Designing a minibinder for a putative MarR family transcriptional regulator from Actinomycetes

Target sequence: MPRLPRDPARDPTPEQLAATLRSTVGTLVRATRSSDRLAAIPATVLDLLDRRGPMTTADLAAGRGVRHQTMAATVRELTDAGYLAAGPHPADARKKILTLTPAGARALAADRRHRVGALAQALATSLDGDERRALARALHLLDRVAAALTPDGSTPDGSTSDGRAPTERPRHPRPKATRPRIAAP

Starting binder: MKIIDSAYFAAMFELELDFADDEEQARQTRSELREFARKNRLTKAGRLWYNDIIEKANRLIEEFERQ

In silico complex, binder last:
């Protein structure tokens, strides 16, 4: 954008912003995968249990969109490592429900701290104070966009209003662009 | 490779497929996943995740080929 006169006909359209955001998020995902940060604790399963509470293996498989045998193998690995425990399901003792152990919770907390710390370092070295403030404003705008993408904007009647549970799975495997816009008004 | 890598690497590649904009990006992600599996020793769970994500990549590439 030129620094001086704003031309609304040259401002990005919602379609252009969505495309740019999607592209930028993809770039960040690829950059994160190629770093040592990918060697951290496998937080996606632990994160789901932390956010959603105890779940069966079938619940986890459905939430991740993978075959039961794949999730069962993952659950066994995490259980063998001491991160998960299986116990009787409160509604059906024949089923097993999985919970985080204290070691699992500590591993998840350490993973979260590591990932936030790496992002914080990148922000500190790449952006100045004004740019970080602009980013903070853009992140607030993206929270509003994300809320608009959630059905009903969720009056809480104890759960989501339509019984949908999108927060327990990776949200929308078809990505929505979620990178904060650089809004330089 | 320890157990912690099985679900995490799969989640990252799957997310990358979710953000693929065209056939070329989907093919590039599939190629990188194959290279990752070749360079690293996958556990049994890791191999199952790999198979699931390769299958997703193949379906996505077919969708792009059809336009």

Every structure and binding outcome here is a prediction, with no laboratory measurement behind it.

1. Problem: The starting binder is the first working design. Its loop residue A7 grazes the target around P42 and T44, D18 in helix 1 makes a backbone hydrogen bond to target R22, and L48 in helix 3 rests against target Q69 and T70. Is the A7Q/D18Y/L48K variant a stronger binder? Solution: No, it is predicted to be weaker and is dropped. No reliable bound structure emerges, and the mutations' effects cannot be separated.

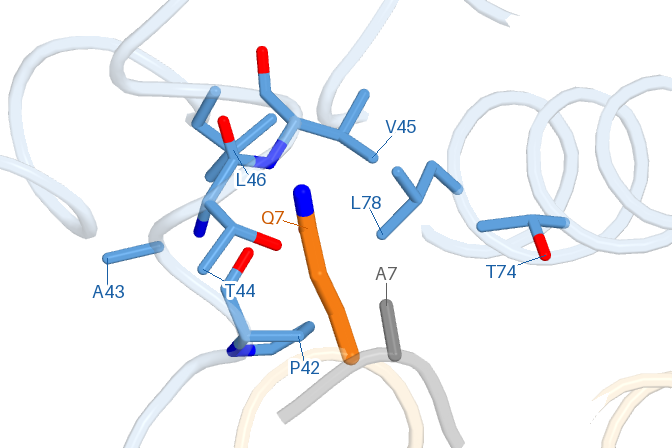
A7Q overlaid on the working design's pose near target P42, T44 and V45, with the old side chain gray, the new one orange and target residues blue. Only one of the repeated predictions is pictured each time, with dashes for its possible hydrogen bonds; the discussion ignores those that don't recur across predictions.

2. Problem: In binder helix 1, M12 contacts target V29, T32 and R33, F13 leans on R33, and E16 touches R30 and forms a salt bridge with R33. True or false: M12E/F13Y/E16L would outperform the working design. Solution: False, they are predicted to roughly tie, so nothing is kept. E12 retains only R33, Y13 skims it, and some contacts elsewhere disappear. L16 lies against target V29, R30 and R33, perhaps offsetting the lost salt bridge.

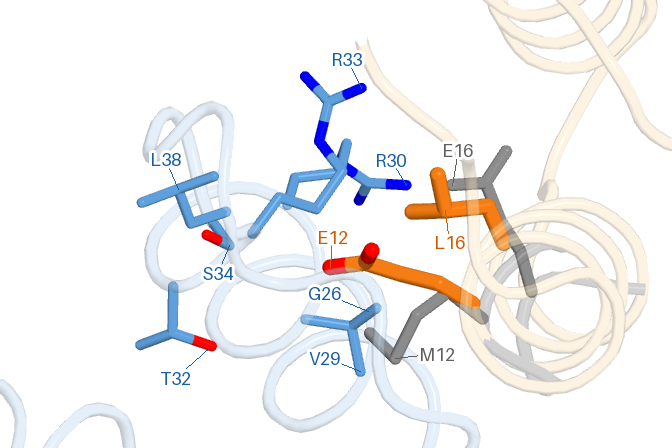
M12E and E16L beside target V29, R30, T32 and R33.

3. Problem: Binder loop residue I3 has no steady partner. In helix 3, A45 sits against target A73 and E77, its backbone hydrogen-bonded to E77, while W49 contacts target R64, V66, T70 and M71 and hydrogen-bonds to T74. Predict the effect of I3K/A45T/W49M on complex formation. Solution: It is predicted to be disfavoured, and the variant is discarded. Its placement is uncertain, but methionine lacks tryptophan's broad ring and hydrogen-bond donor, which may contribute.

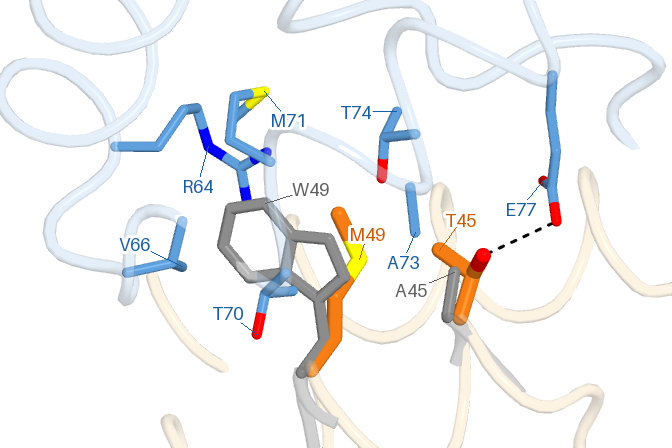
W49M and A45T near target V66, T70, T74 and E77.

4. Problem: I4, in the binder's opening loop, makes no lasting target contact. Does I4V reduce affinity? Solution: No, predicted affinity stays about level, and I4 remains. The shorter valine brushes target L38 and A40, while binder M12 loses target V29.

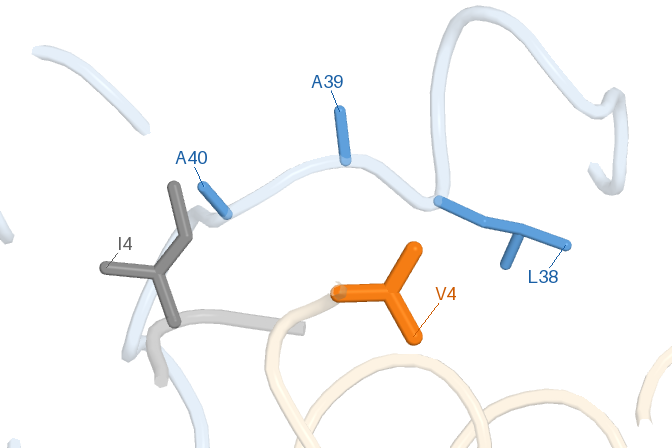
I4V near target L38, A39 and A40, with the old binder overlaid on the new pose.

5. Problem: Along binder helix 3, A45 meets target A73 and E77, L48 meets Q69 and T70, and D52 forms a salt bridge with R67 and a hydrogen bond with T70. How would A45K/L48Q/D52L change engagement? Solution: It weakens predicted engagement and is set aside. No dependable complex is modelled. Crowding at 45, added polarity at 48 or lost charge at 52 could each be responsible.

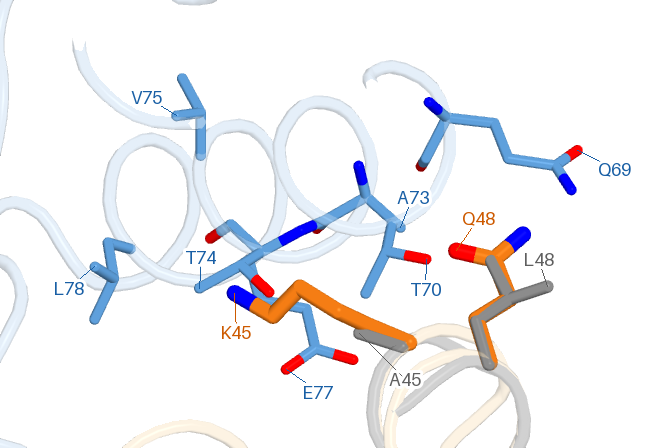
A45K and L48Q overlaid on the working design's pose near target Q69, T70, A73 and E77.

6. Problem: F36, in binder helix 2, has no consistent contact with the target. Is the F36V variant a stronger binder? Solution: Yes, it is predicted to be stronger and becomes the working design. V36 has no steady partner either. Binder Y8 gains target A39 and A40, while binder A11, F19 and W49 lose T44, R22 and M71, respectively. These contacts do not clearly explain the gain; a smaller side chain may let the binder settle differently.

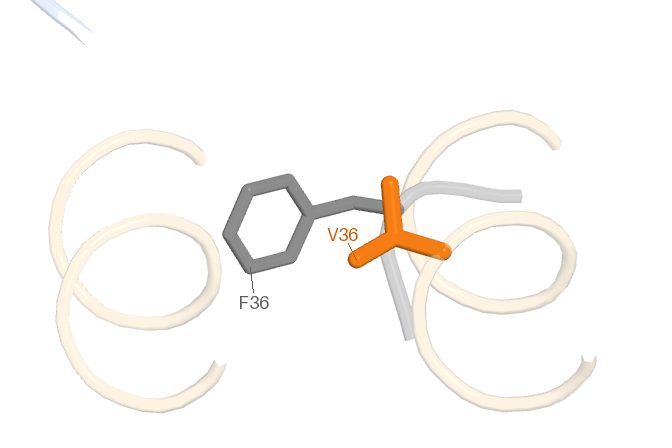
F36V, with no target residue close enough to draw.

7. Problem: In helix 1, binder E16 lies against target R30 and R33, pairing with R33's charge. True or false: E16L would outperform the working design. Solution: False, it is expected to underperform, so E16 stays. The variant has no reliable pose. Losing the salt bridge is a plausible cost, but the same mutation is tolerated in variant 2, alongside E12, Y13 and F36, so the cost seems to depend on context.

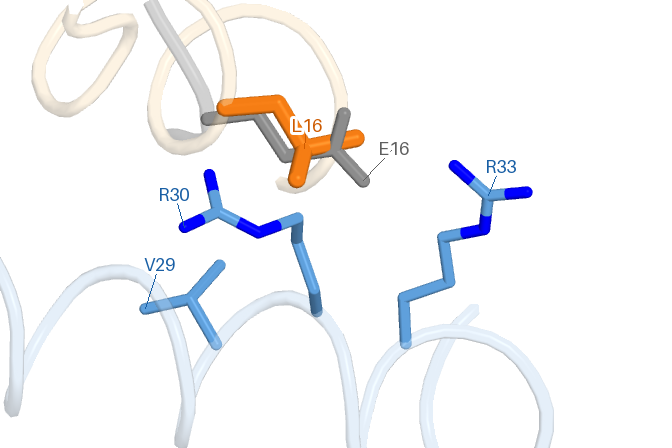
E16L beside target V29, R30 and R33.

8. Problem: Binder loop residue D5 grazes target A40, E23 in helix 2 has no steady partner, and A45 nestles against target A73 and E77. Predict the effect of D5Y/E23D/A45Y on complex formation. Solution: It is predicted to be strongly disfavoured, and the working design stands. Tyrosine may be too large for alanine's place, though without a trustworthy structure or a lone mutation this remains a guess.

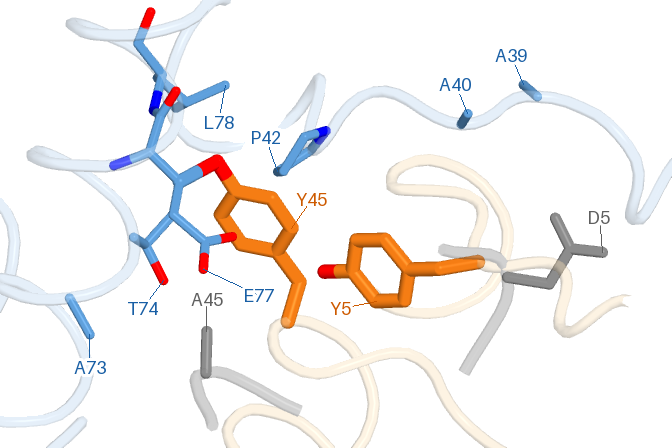
A45Y and D5Y with target A39, A40, A73 and E77.

9. Problem: Binder L48 rests on Q69 and T70 in a target helix. Does L48N reduce affinity? Solution: Yes, predicted affinity falls, and leucine stays. No clear binding arrangement emerges. Asparagine is fairly close in size but polar, suggesting that nonpolar packing matters here.

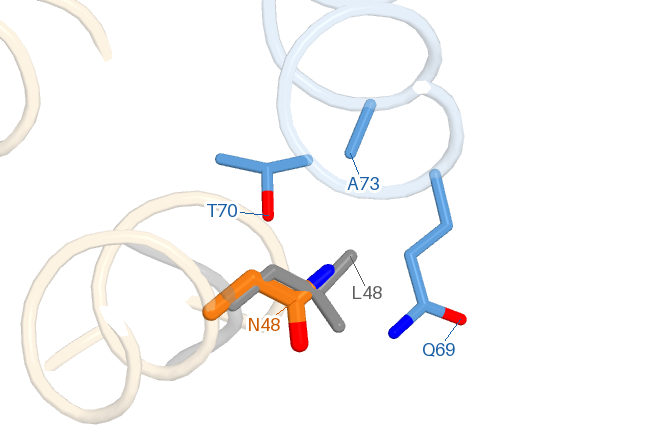
L48N beside target Q69, T70 and A73.

10. Problem: Binder D18 makes a backbone hydrogen bond to target R22, and L48 covers target Q69 and T70. Binder D52 engages both the charge and backbone of target R67 and hydrogen-bonds to T70. How would D18L/L48R/D52S change engagement? Solution: It greatly weakens predicted engagement and is dropped. The pose is unresolved, but removing two acids and adding an arginine probably suits this arginine-rich surface poorly.

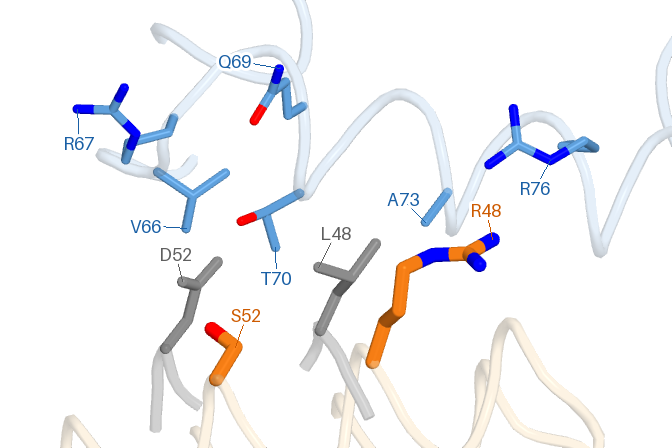
D52S and L48R near target R67, Q69, T70 and R76.

11. Problem: Binder L48 touches target Q69 and T70, with R67 nearby. Is the L48E variant a stronger binder? Solution: No, it is modelled as weaker and is not kept. It cannot be placed reliably; any attraction to R67 apparently fails to replace leucine's packing.

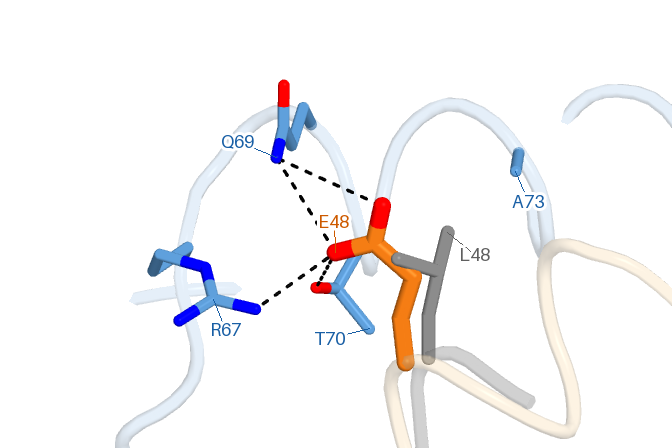
L48E beside target R67, Q69, T70 and A73.

12. Problem: L48G removes the binder side chain that meets target Q69 and T70. True or false: this variant would outperform the working design. Solution: False, it is predicted to underperform, and L48 remains. No convincing complex results. Glycine offers little packing surface and may also loosen helix 3.

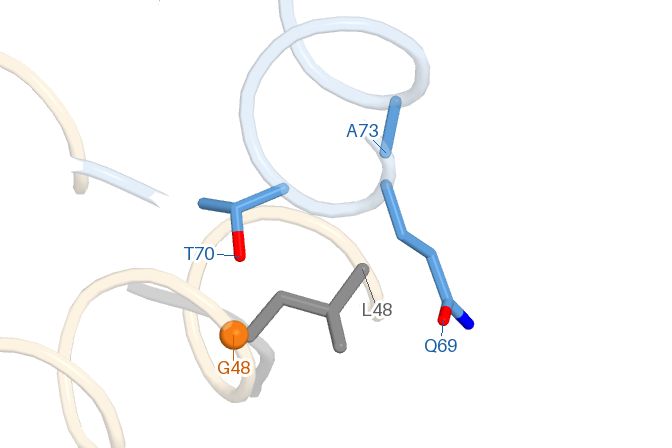
L48G beside target Q69, T70 and A73.

13. Problem: Binder A7 now lacks a steady contact, E16 engages target R30 and R33, and L48 meets target Q69 and T70. Predict the effect of A7L/E16Q/L48V on complex formation. Solution: It is predicted to be strongly disfavoured, so the variant is discarded. Its binding geometry is uncertain. Glutamine cannot form a salt bridge, and valine is shorter and less suited to helices than leucine, but neither effect is isolated.

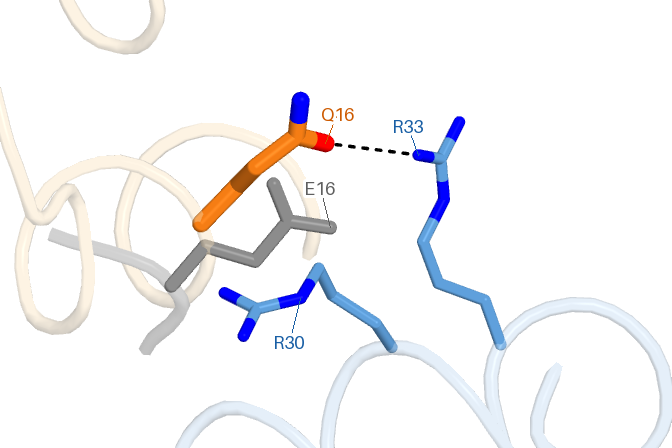
E16Q beside target R30 and R33.

14. Problem: Binder M12 leans on target R33, E32 in helix 2 forms a salt bridge with that arginine, and D52 holds target R67 and T70. Does M12I/E32S/D52L reduce affinity? Solution: Yes, computed affinity drops, and the working design is unchanged. There is no dependable pose, but losing acidic partners for both arginines is a likely cause.

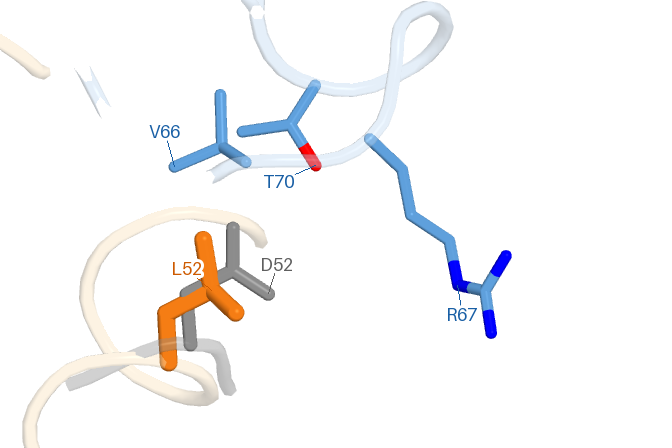
D52L beside target V66, R67 and T70.

15. Problem: In the binder's opening loop, I3 now touches target Y83, while Y8 contacts target A39 and A40 and hydrogen-bonds to R115. In helix 1, E14 forms a salt bridge with target R64. How would I3P/Y8D/E14D change engagement? Solution: It strengthens predicted engagement and becomes the working design. The binder shifts: D8 forms a salt bridge with R115, P3 has no steady partner, and D14 only skims R64. Binder F19 and W49 regain target R22 and M71, respectively, and D52 picks up V66. The new charge pair and the repositioning may both help, but no single mutation can be credited.

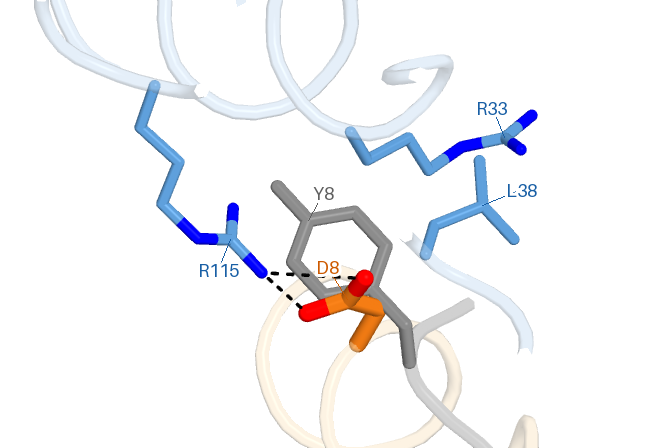
Y8D near target R33, L38 and R115, with the old binder overlaid on the new pose.

16. Problem: Binder loop residue I4 brushes target L38 and A39, D5 grazes A39, and F13 in helix 1 now has no lasting contact. Is the I4V/D5P/F13W variant a stronger binder? Solution: Yes, it is predicted to be far stronger, and all three mutations are kept. V4 remains peripheral, but P5 settles against target L38, and W13 against R33 and L38. Binder D8 gains packing and a hydrogen bond to the backbone at target V45, and binder S6 takes over from A7 at target P42. Nonpolar cover for L38 plausibly helps. The earlier tie for I4V alone points toward the other two mutations, without separating them.

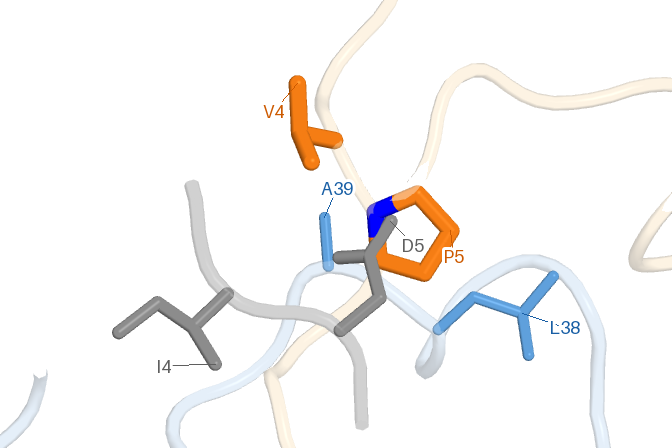
D5P and I4V near target L38 and A39, with the old binder overlaid on the new pose.

The best design overall is variant 16, which carries I3P, I4V, D5P, Y8D, F13W, E14D and F36V and is predicted to bind far better than the starting binder.

Final sequence: MKPVPSADFAAMWDLELDFADDEEQARQTRSELREVARKNRLTKAGRLWYNDIIEKANRLIEEFERQ

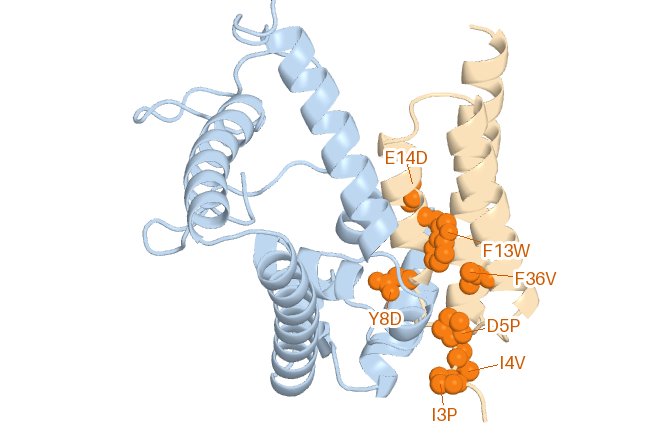
The final complex, with the target pale blue, the binder pale orange and side chains that differ from the start as orange spheres.

For this target, the predictions favour acidic binder residues facing its arginines: E16 and E32 at R33, D21 at R22, and D52 at R67. They also favour nonpolar packing, with binder P5, F9, W13 and V36 around target L38, and binder L15 and F19 along the target helix bearing V25 and V29. Binder D8 supplies a short polar side chain, ending up hydrogen-bonded to target T44 and V45.

Against the target helix spanning Q69 to E77, the favoured binder keeps a hydrogen-bonding T43, a small A45, a leucine at 48 and a large aromatic W49. Leucine has the clearest support, since asparagine, glutamate and glycine each lower predicted binding alone; the others rest on modelled contacts or combined mutations. The predictions argue against replacing L48 and, more tentatively, against enlarging A45, giving up the W49 ring or removing the acids that face target R33 and R67.